Replacements in a minibinder against a bacterial 8-oxo-dGTP diphosphatase

The target is a bacterial 8-oxo-dGTP diphosphatase, an enzyme that hydrolyzes an oxidized nucleotide before it can enter DNA. The site combines a target strand, F68 to H74, with a neighboring, largely helical stretch from L111 to A128.

Target sequence: MLKPIRVTGALITDGDKILIARRAPGQSLAGHWEFPGGKVEPGETPEESLRRELHEELGIVAEVGEHFATSVHHHPRGTIELQVYFARIKSGQLVLKVHDAVAWVTPGELLEYDLLPADLPIAQRLLAACRG

The binder is a 76-residue protein with four strands and two helices.

Starting binder sequence: REITARLYFNPNYPDYYYMEFEVDGKVLGFFQDPDGEIYMVLDENFSEYSAEELEELYEELLEIFEEAKEEYRRRQ

Co-folded model of the target and the binder:
Amino acid sequence: MLKPIRVTGALITDGDKILIARRAPGQSLAGHWEFPGGKVEPGETPEESLRRELHEELGIVAEVGEHFATSVHHHPRGTIELQVYFARIKSGQLVLKVHDAVAWVTPGELLEYDLLPADLPIAQRLLAACRG
Amino acid sequence: REITARLYFNPNYPDYYYMEFEVDGKVLGFFQDPDGEIYMVLDENFSEYSAEELEELYEELLEIFEEAKEEYRRRQ
């Protein structure tokens, strides 16, 4: 019925580790960890959105790679599509503009962190993919 | 069509369910949180599916998912 809300997330890799970032105080779900990203704006591809969000939130120039997975959630208020891509830091140093911490973790370590509920489906899929 | 399924258990998240389906060689996941909300996790192989095709697949897989959860609960 309603148009889906398109959101991106990045699996920013360095070797076998993935970057997660903790939401700073003053935001909803503060203290939870997330895959960085945000809403796709009109006229953007998901990849363009992710490059923009990673620069805005973390101060980096990211190279966006392959699509990993899309998580679809039907809420009474509308459908949310979380589109997740692999990414690498091409240049820049991390500057935390909306987060208060980062961690580089293996996929097996992801579920030891208090991830955003919306990111749990992606984390589970990633762990399953590593096992098989 | 050919469907196989695997239920994953994570002891850090005991009130959540995750099941992967392989549908004609393509992988799709169902994730359910404690509030009963279901997330459908799609890899790139589903990018060419229409919304109608995905909805039909969702309904079919939901039945399998619910039966698997019921069986798991009976064994607890």

All structures and binding effects described here are computed, and none is measured. Each variant is built on the best design so far, called the parent, and compared with it. Replacements always refer to the binder.

Variant 1. V41S comes out behind in the prediction. In the parent, V41 on the binder's fourth strand rests against target P121 and R125. Serine gives up those contacts and hydrogen bonds to target H73, with the binder in a different pose. A small polar group is probably a poor substitute for valine against a proline ring and the aliphatic stem of an arginine. The starting design remains the parent.

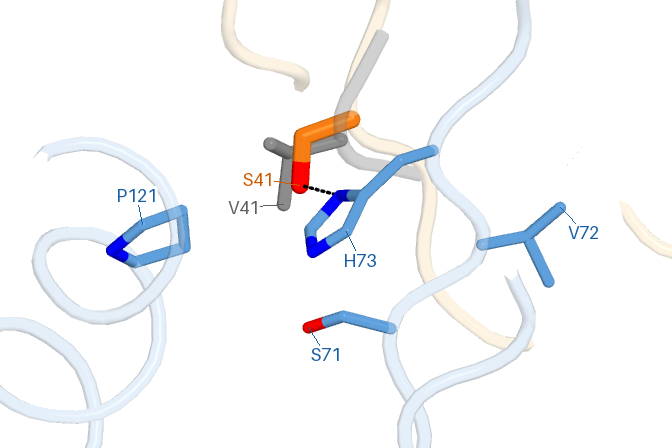
V41S near target S71, V72, H73 and P121, with the old binder laid onto the new pose; in close-ups the old side chain is gray, the new one orange and target residues blue. Each close-up shows one of several predicted models, with close polar atoms joined by dashes; the text counts only contacts that most of the models share.

Variant 2. E44P+Y58A outperforms the parent in silico. E44, in the binder's first helix, touches target H67 and hydrogen bonds to it. Proline loses the bond but lies against both H67 and F68, so nonpolar contact may suit this spot. Position 58, in the second helix, has no lasting target contact as either residue. The individual contributions are not separated, and both replacements are carried forward.

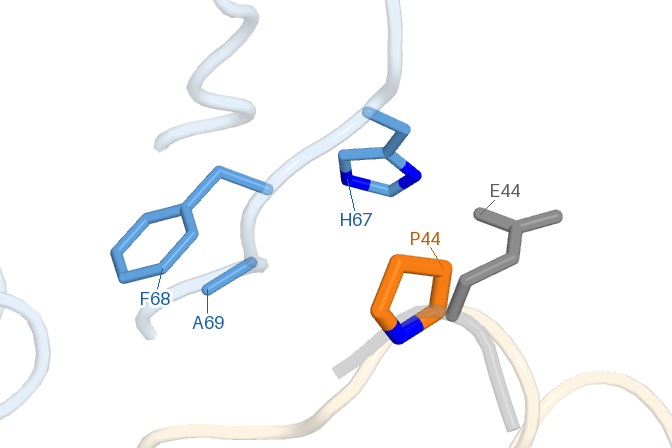
E44P beside target H67, F68 and A69.

Variant 3. R6T leaves the modelled interaction about unchanged. Neither arginine nor threonine at this first-strand position keeps a stable contact with the target in this comparison, which may explain why the charge is dispensable. The parent retains R6.

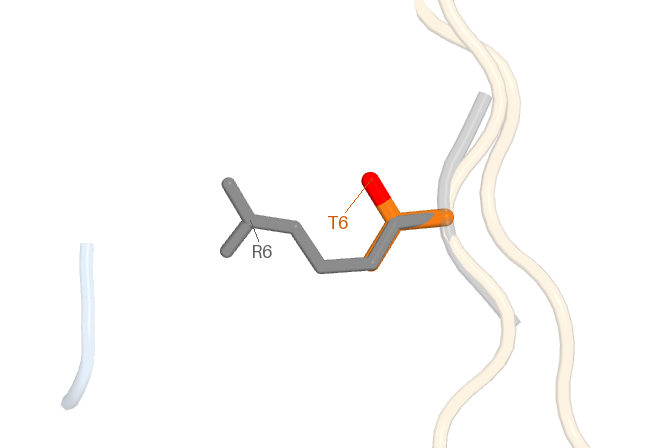
R6T, with no target residue close enough to be drawn.

Variant 4. Y8A+E20A is predicted to destabilize the complex. Binder Y8, on the first strand, covers target A128, while E20, on the second, forms a salt bridge with target R125. A8 only grazes target Q124, and A20 has no persistent partner. Shortening these side chains removes both nonpolar cover and charge pairing along the target helix, and either loss could be responsible. The variant is dropped.

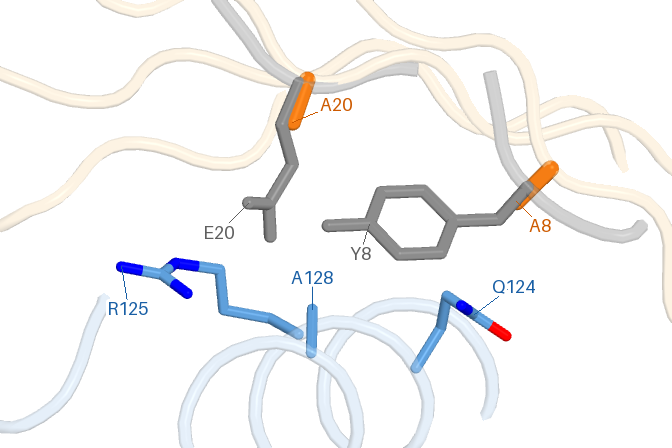
Y8A+E20A opposite target Q124, R125 and A128.

Variant 5. With Y39H+L42D, the modelled interaction gets much weaker. Both positions lie on the binder's fourth strand. In the parent, Y39 fits against target H73, A118 and P121, and the backbone of L42 hydrogen bonds to that of target T70. The variant has no reliable placement, so its new contacts cannot be read. Histidine offers less nonpolar surface than tyrosine, and aspartate is a poor strand former, so either could undermine this part of the interface. Neither is kept.

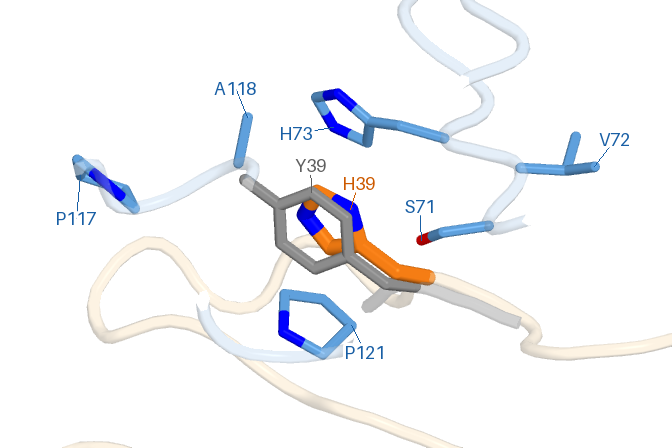
Y39H near target H73, P117, A118 and P121.

Variant 6. F31E is strongly disfavored by the calculation. F31, on the binder's third strand, sits against target L120, P121 and Q124. With glutamate there, the binder cannot be positioned with any certainty. The likely cause is the exchange of an aromatic ring for a charge that would be costly to bury against leucine and proline. F31 stays.

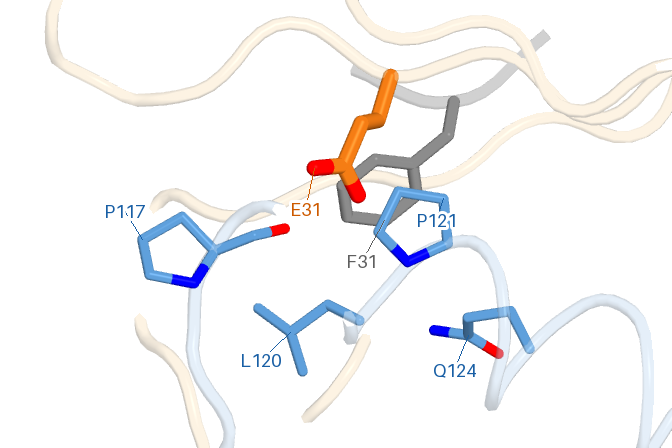
F31E facing target P117, L120, P121 and Q124.

Variant 7. N10V is predicted to stabilize the complex. This binder loop position makes only glancing contact with target L111 and Q124, before and after. The difference appears next door, where binder P11 now settles against target L111 and L127. Valine may act indirectly, biasing the loop toward a shape that presents the proline to those leucines. This variant becomes the parent.

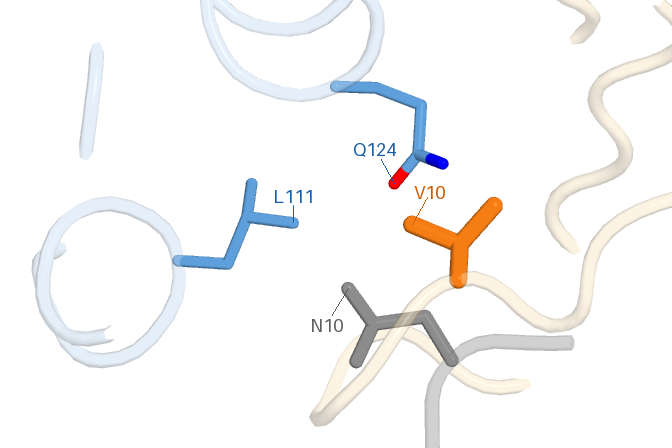
N10V near target L111 and Q124.

Variant 8. L7F+Y16H+E63P comes out ahead in the prediction. Binder positions 7, in the first strand, and 63, in the second helix, have no lasting target contact in either form. In the loop, Y16 leans on target L120, whereas H16 only brushes it. Nearby, binder Y13 gains a hydrogen bond to the backbone of target L115. A loop adjustment might account for the improvement, but no single replacement can be credited, and proline within a helix would ordinarily be a liability. All three pass into the new parent.

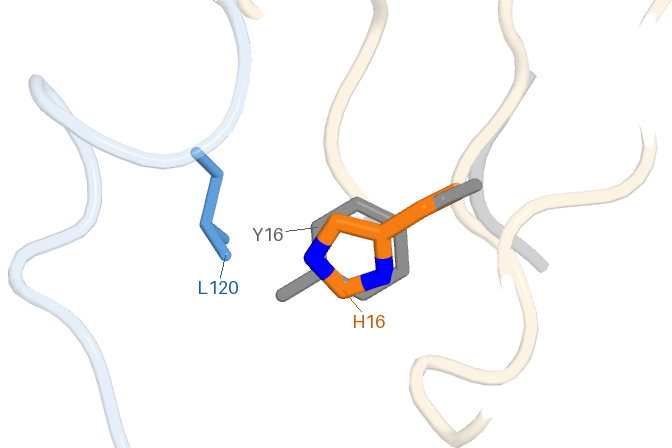
Y16H beside target L120.

Variant 9. P11V+Y13T+E37A underperforms in silico by a wide margin. In the binder loop, P11 contacts target L111 and L127, while valine only skims L111. Y13 lies against target L111 and L120 and hydrogen bonds to the backbone of Y113 and L115; threonine keeps none of this. Binder N12 also loses its bond to the L111 backbone. On the fourth strand, A37 still touches target H73 but lacks the hydrogen bond made by E37. Disengagement of the loop is a plausible main cause, though the replacements are not separated. The parent is unchanged.

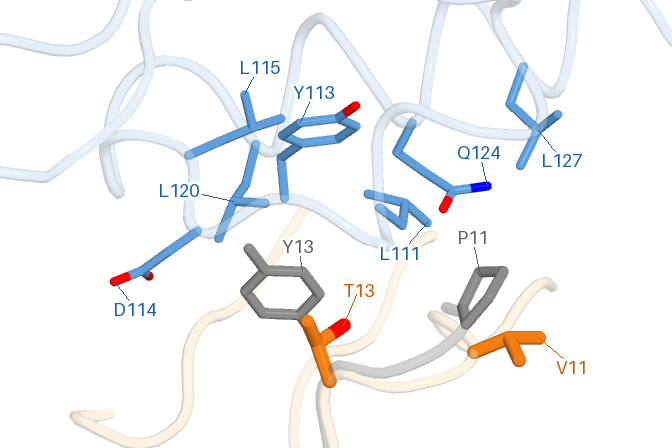
Y13T and P11V near target L111, Y113, L115, L120 and L127.

Variant 10. M40K is level with the parent in the prediction. The backbone at this fourth-strand position hydrogen bonds to that of target V72 with either residue. Lysine adds side-chain contact with V72 and a hydrogen bond to target H74, while binder Y39 loses touch with target A118. The changes may offset one another, or an exposed hydrogen bond may be worth little in competition with water. M40 is retained.

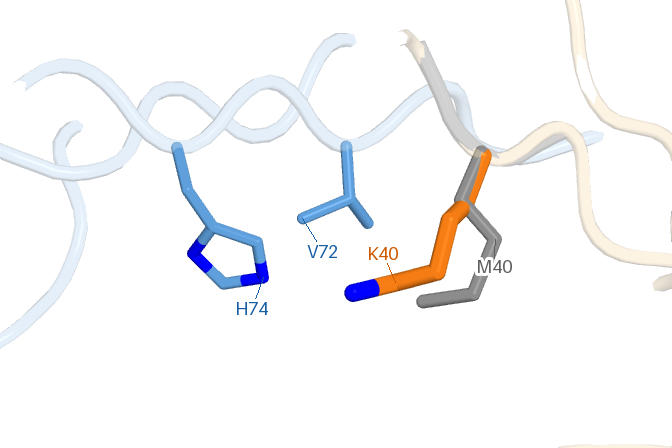
M40K beside target V72 and H74.

Variant 11. D35E+M40K makes no clear difference to predicted binding. Binder loop position 35 has no regular target partner as either acid. K40 again preserves the backbone bond to target V72, touches that residue and hydrogen bonds to H74. The contact with A118 is not among the losses this time, which suggests that the added lysine contacts simply contribute little. Neither replacement is adopted.

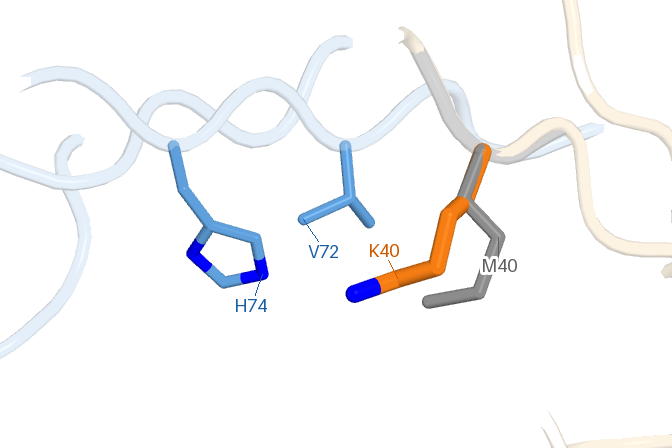
M40K with target V72 and H74.

Variant 12. For E37Y+M40K, the modelled interaction stays about the same. Binder E37 touches and hydrogen bonds to target H73, whereas tyrosine makes only marginal contact with it. K40 keeps the backbone pairing with target V72 and bonds to H74. Binder D43 loses a salt bridge to target R125. These polar side-chain contacts appear exchangeable, although gains could be masking losses. The parent stands.

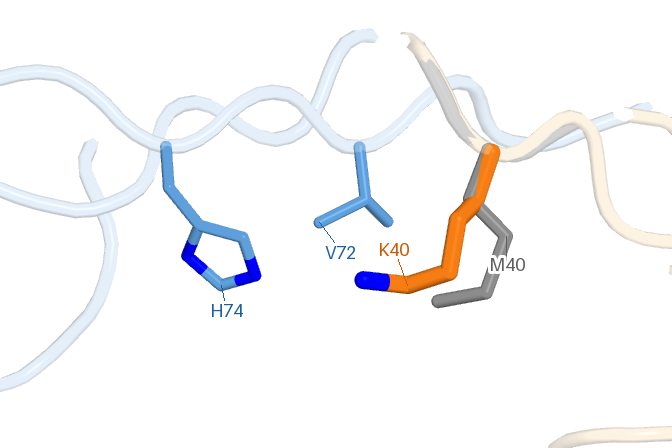
M40K next to target V72 and H74.

Variant 13. V27P is neither favored nor disfavored by the calculation. Valine and proline at this third-strand position both rest against target R125. Elsewhere, binder P44 gains contact with target A69, while binder Y18 loses its contact with R125 and D43 loses its salt bridge. A compact nonpolar side chain seems sufficient at 27, even one that usually disturbs strands. V27 stays.

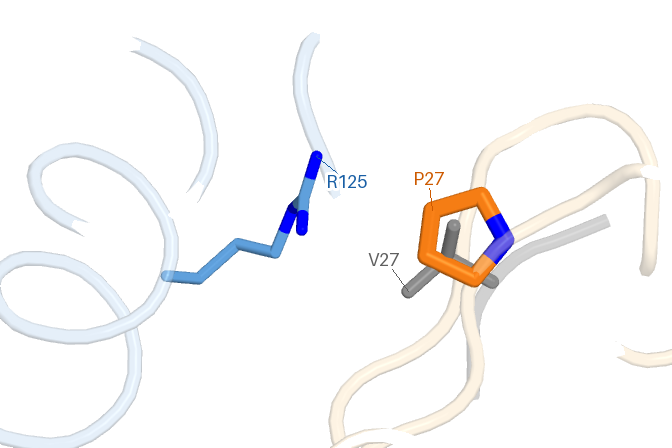
V27P beside target R125.

Variant 14. Y13D+F31H falls far behind in the prediction. Aspartate in the binder loop loses the tyrosine's contacts with target L111 and L120 and its bonds to the Y113 and L115 backbone. Binder P11 also leaves target L127, and N12 loses its bond to L111, although H16 moves against L120. On the third strand, H31 preserves the phenylalanine's contacts with target L120 and P121 and now hydrogen bonds to Q124. The resemblance to variant 9 points toward the loss of Y13, but a cost from the more polar ring at 31 cannot be excluded. The variant is discarded.

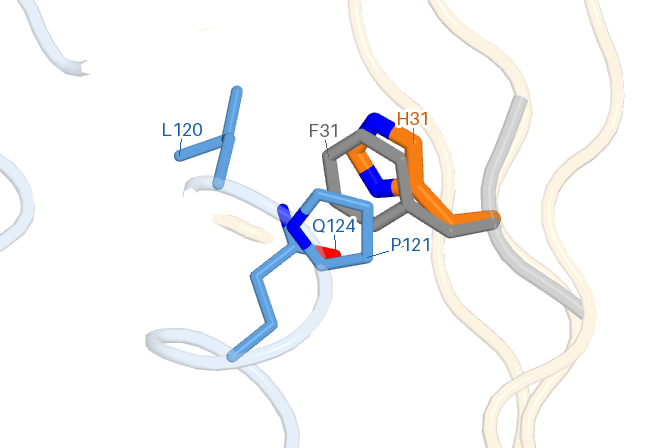
F31H facing target L120, P121 and Q124.

Variant 15. E37Y alone performs much like the parent in silico. The glutamate's contact and hydrogen bond with target H73 give way to faint contact between tyrosine and target H74 and H75. The H73 bond therefore seems optional, making its loss a less likely explanation for variant 9. E37 is kept.

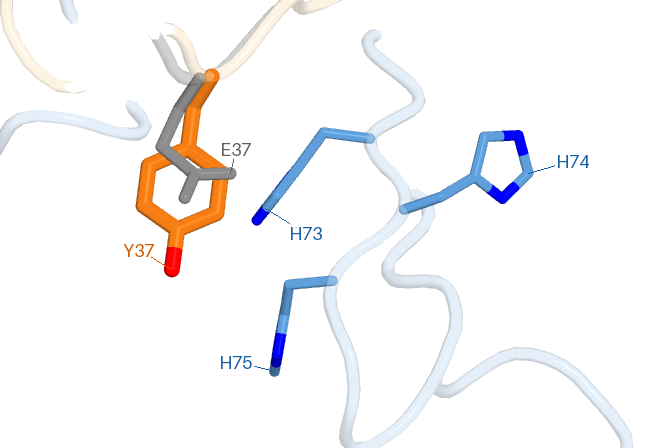
E37Y near target H73, H74 and H75.

Variant 16. P11K has little effect on the predicted stability of the complex. Proline in the binder loop nestles against target L111 and L127, while lysine only brushes L111 and E112. The contacts do not explain why this costs so little. The result suggests that contact made by P11 is not the whole reason for the gain in variant 7 or the loss in variant 9. P11 remains.

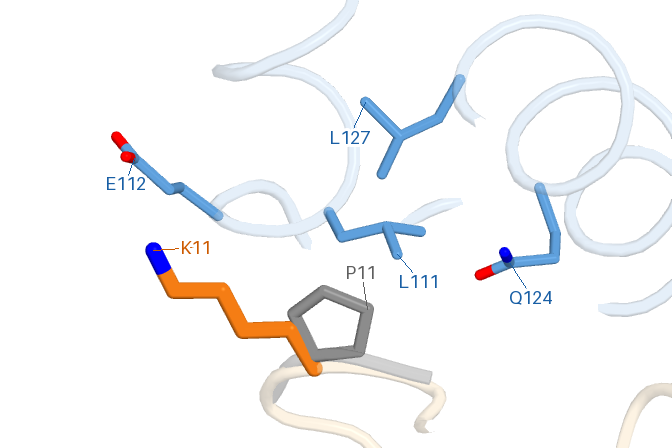
P11K near target L111, E112, Q124 and L127.

Variant 17. I38L+M40N roughly ties with the parent in the calculation. On the binder's fourth strand, both isoleucine and leucine at 38 make only slight contact with target V72, H73 and H74. N40 maintains the backbone hydrogen bond to V72, as methionine and lysine do. Position 40 thus seems to contribute mainly through its backbone. The pair is not carried forward.

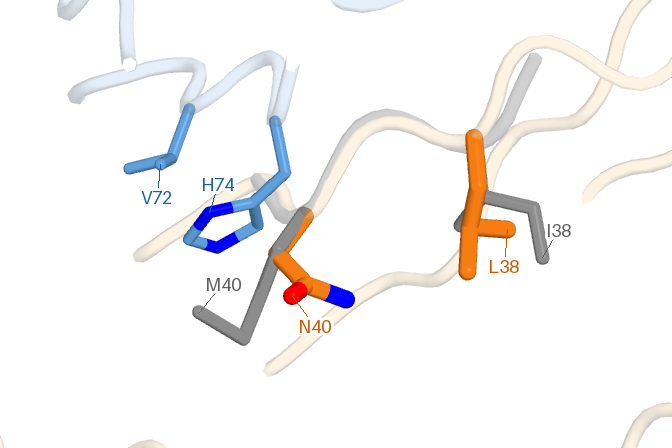
M40N and I38L alongside target V72 and H74.

Variant 18. R75N leaves predicted binding essentially where it was. The position lies near the end of the binder's second helix and has no sustained target contact with either residue, consistent with the lack of effect. The parent keeps R75.

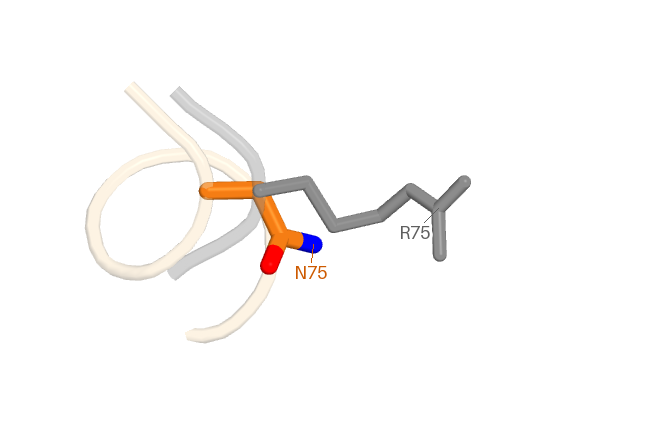
R75N, with no target residue near enough to be drawn.

The best design overall is variant 8, which carries L7F+N10V+Y16H+E44P+Y58A+E63P relative to the start. It comes out far ahead of the starting design in the prediction, and its interface is modelled with confidence.

Final binder sequence: REITARFYFVPNYPDHYYMEFEVDGKVLGFFQDPDGEIYMVLDPNFSEYSAEELEELAEELLPIFEEAKEEYRRRQ

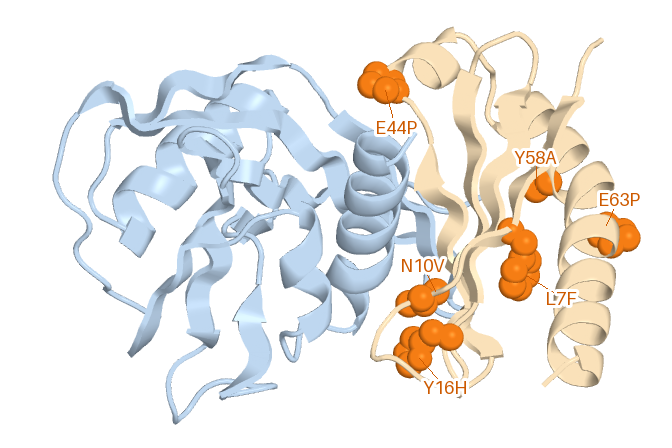
The whole final complex, with the target pale blue, the binder pale orange and side chains that differ from the start shown as orange spheres.

The predictions favor a binder that pairs a strand with the target's strand while covering the adjacent helix with nonpolar side chains. The backbones of binder M40 and L42 bond to target V72 and T70. Single replacements support an aromatic residue over an acid at 31, against target L120, P121 and Q124, and valine over serine at 41, against P121 and R125.

Combined replacements give less direct support for other positions. They favor binder Y13, whose ring meets target L111 and L120 and whose hydroxyl can reach backbone groups, and Y39, which spans target H73, A118 and P121. They also favor keeping Y8 over target A128 together with the acidic E20 opposite target R125. Valine is preferred to asparagine at binder position 10, apparently for loop shape, and P44 against target H67 and F68 belongs to a favored pair.

The calculations are indifferent to the replacements tried at binder positions 6, 27, 35, 38, 40 and 75, as well as to P11K and E37Y, and extra hydrogen bonds to target H74 bring no evident gain. They argue against small or acidic residues at 13, a carboxylate at 31, serine at 41, and the Y8A+E20A and Y39H+L42D combinations.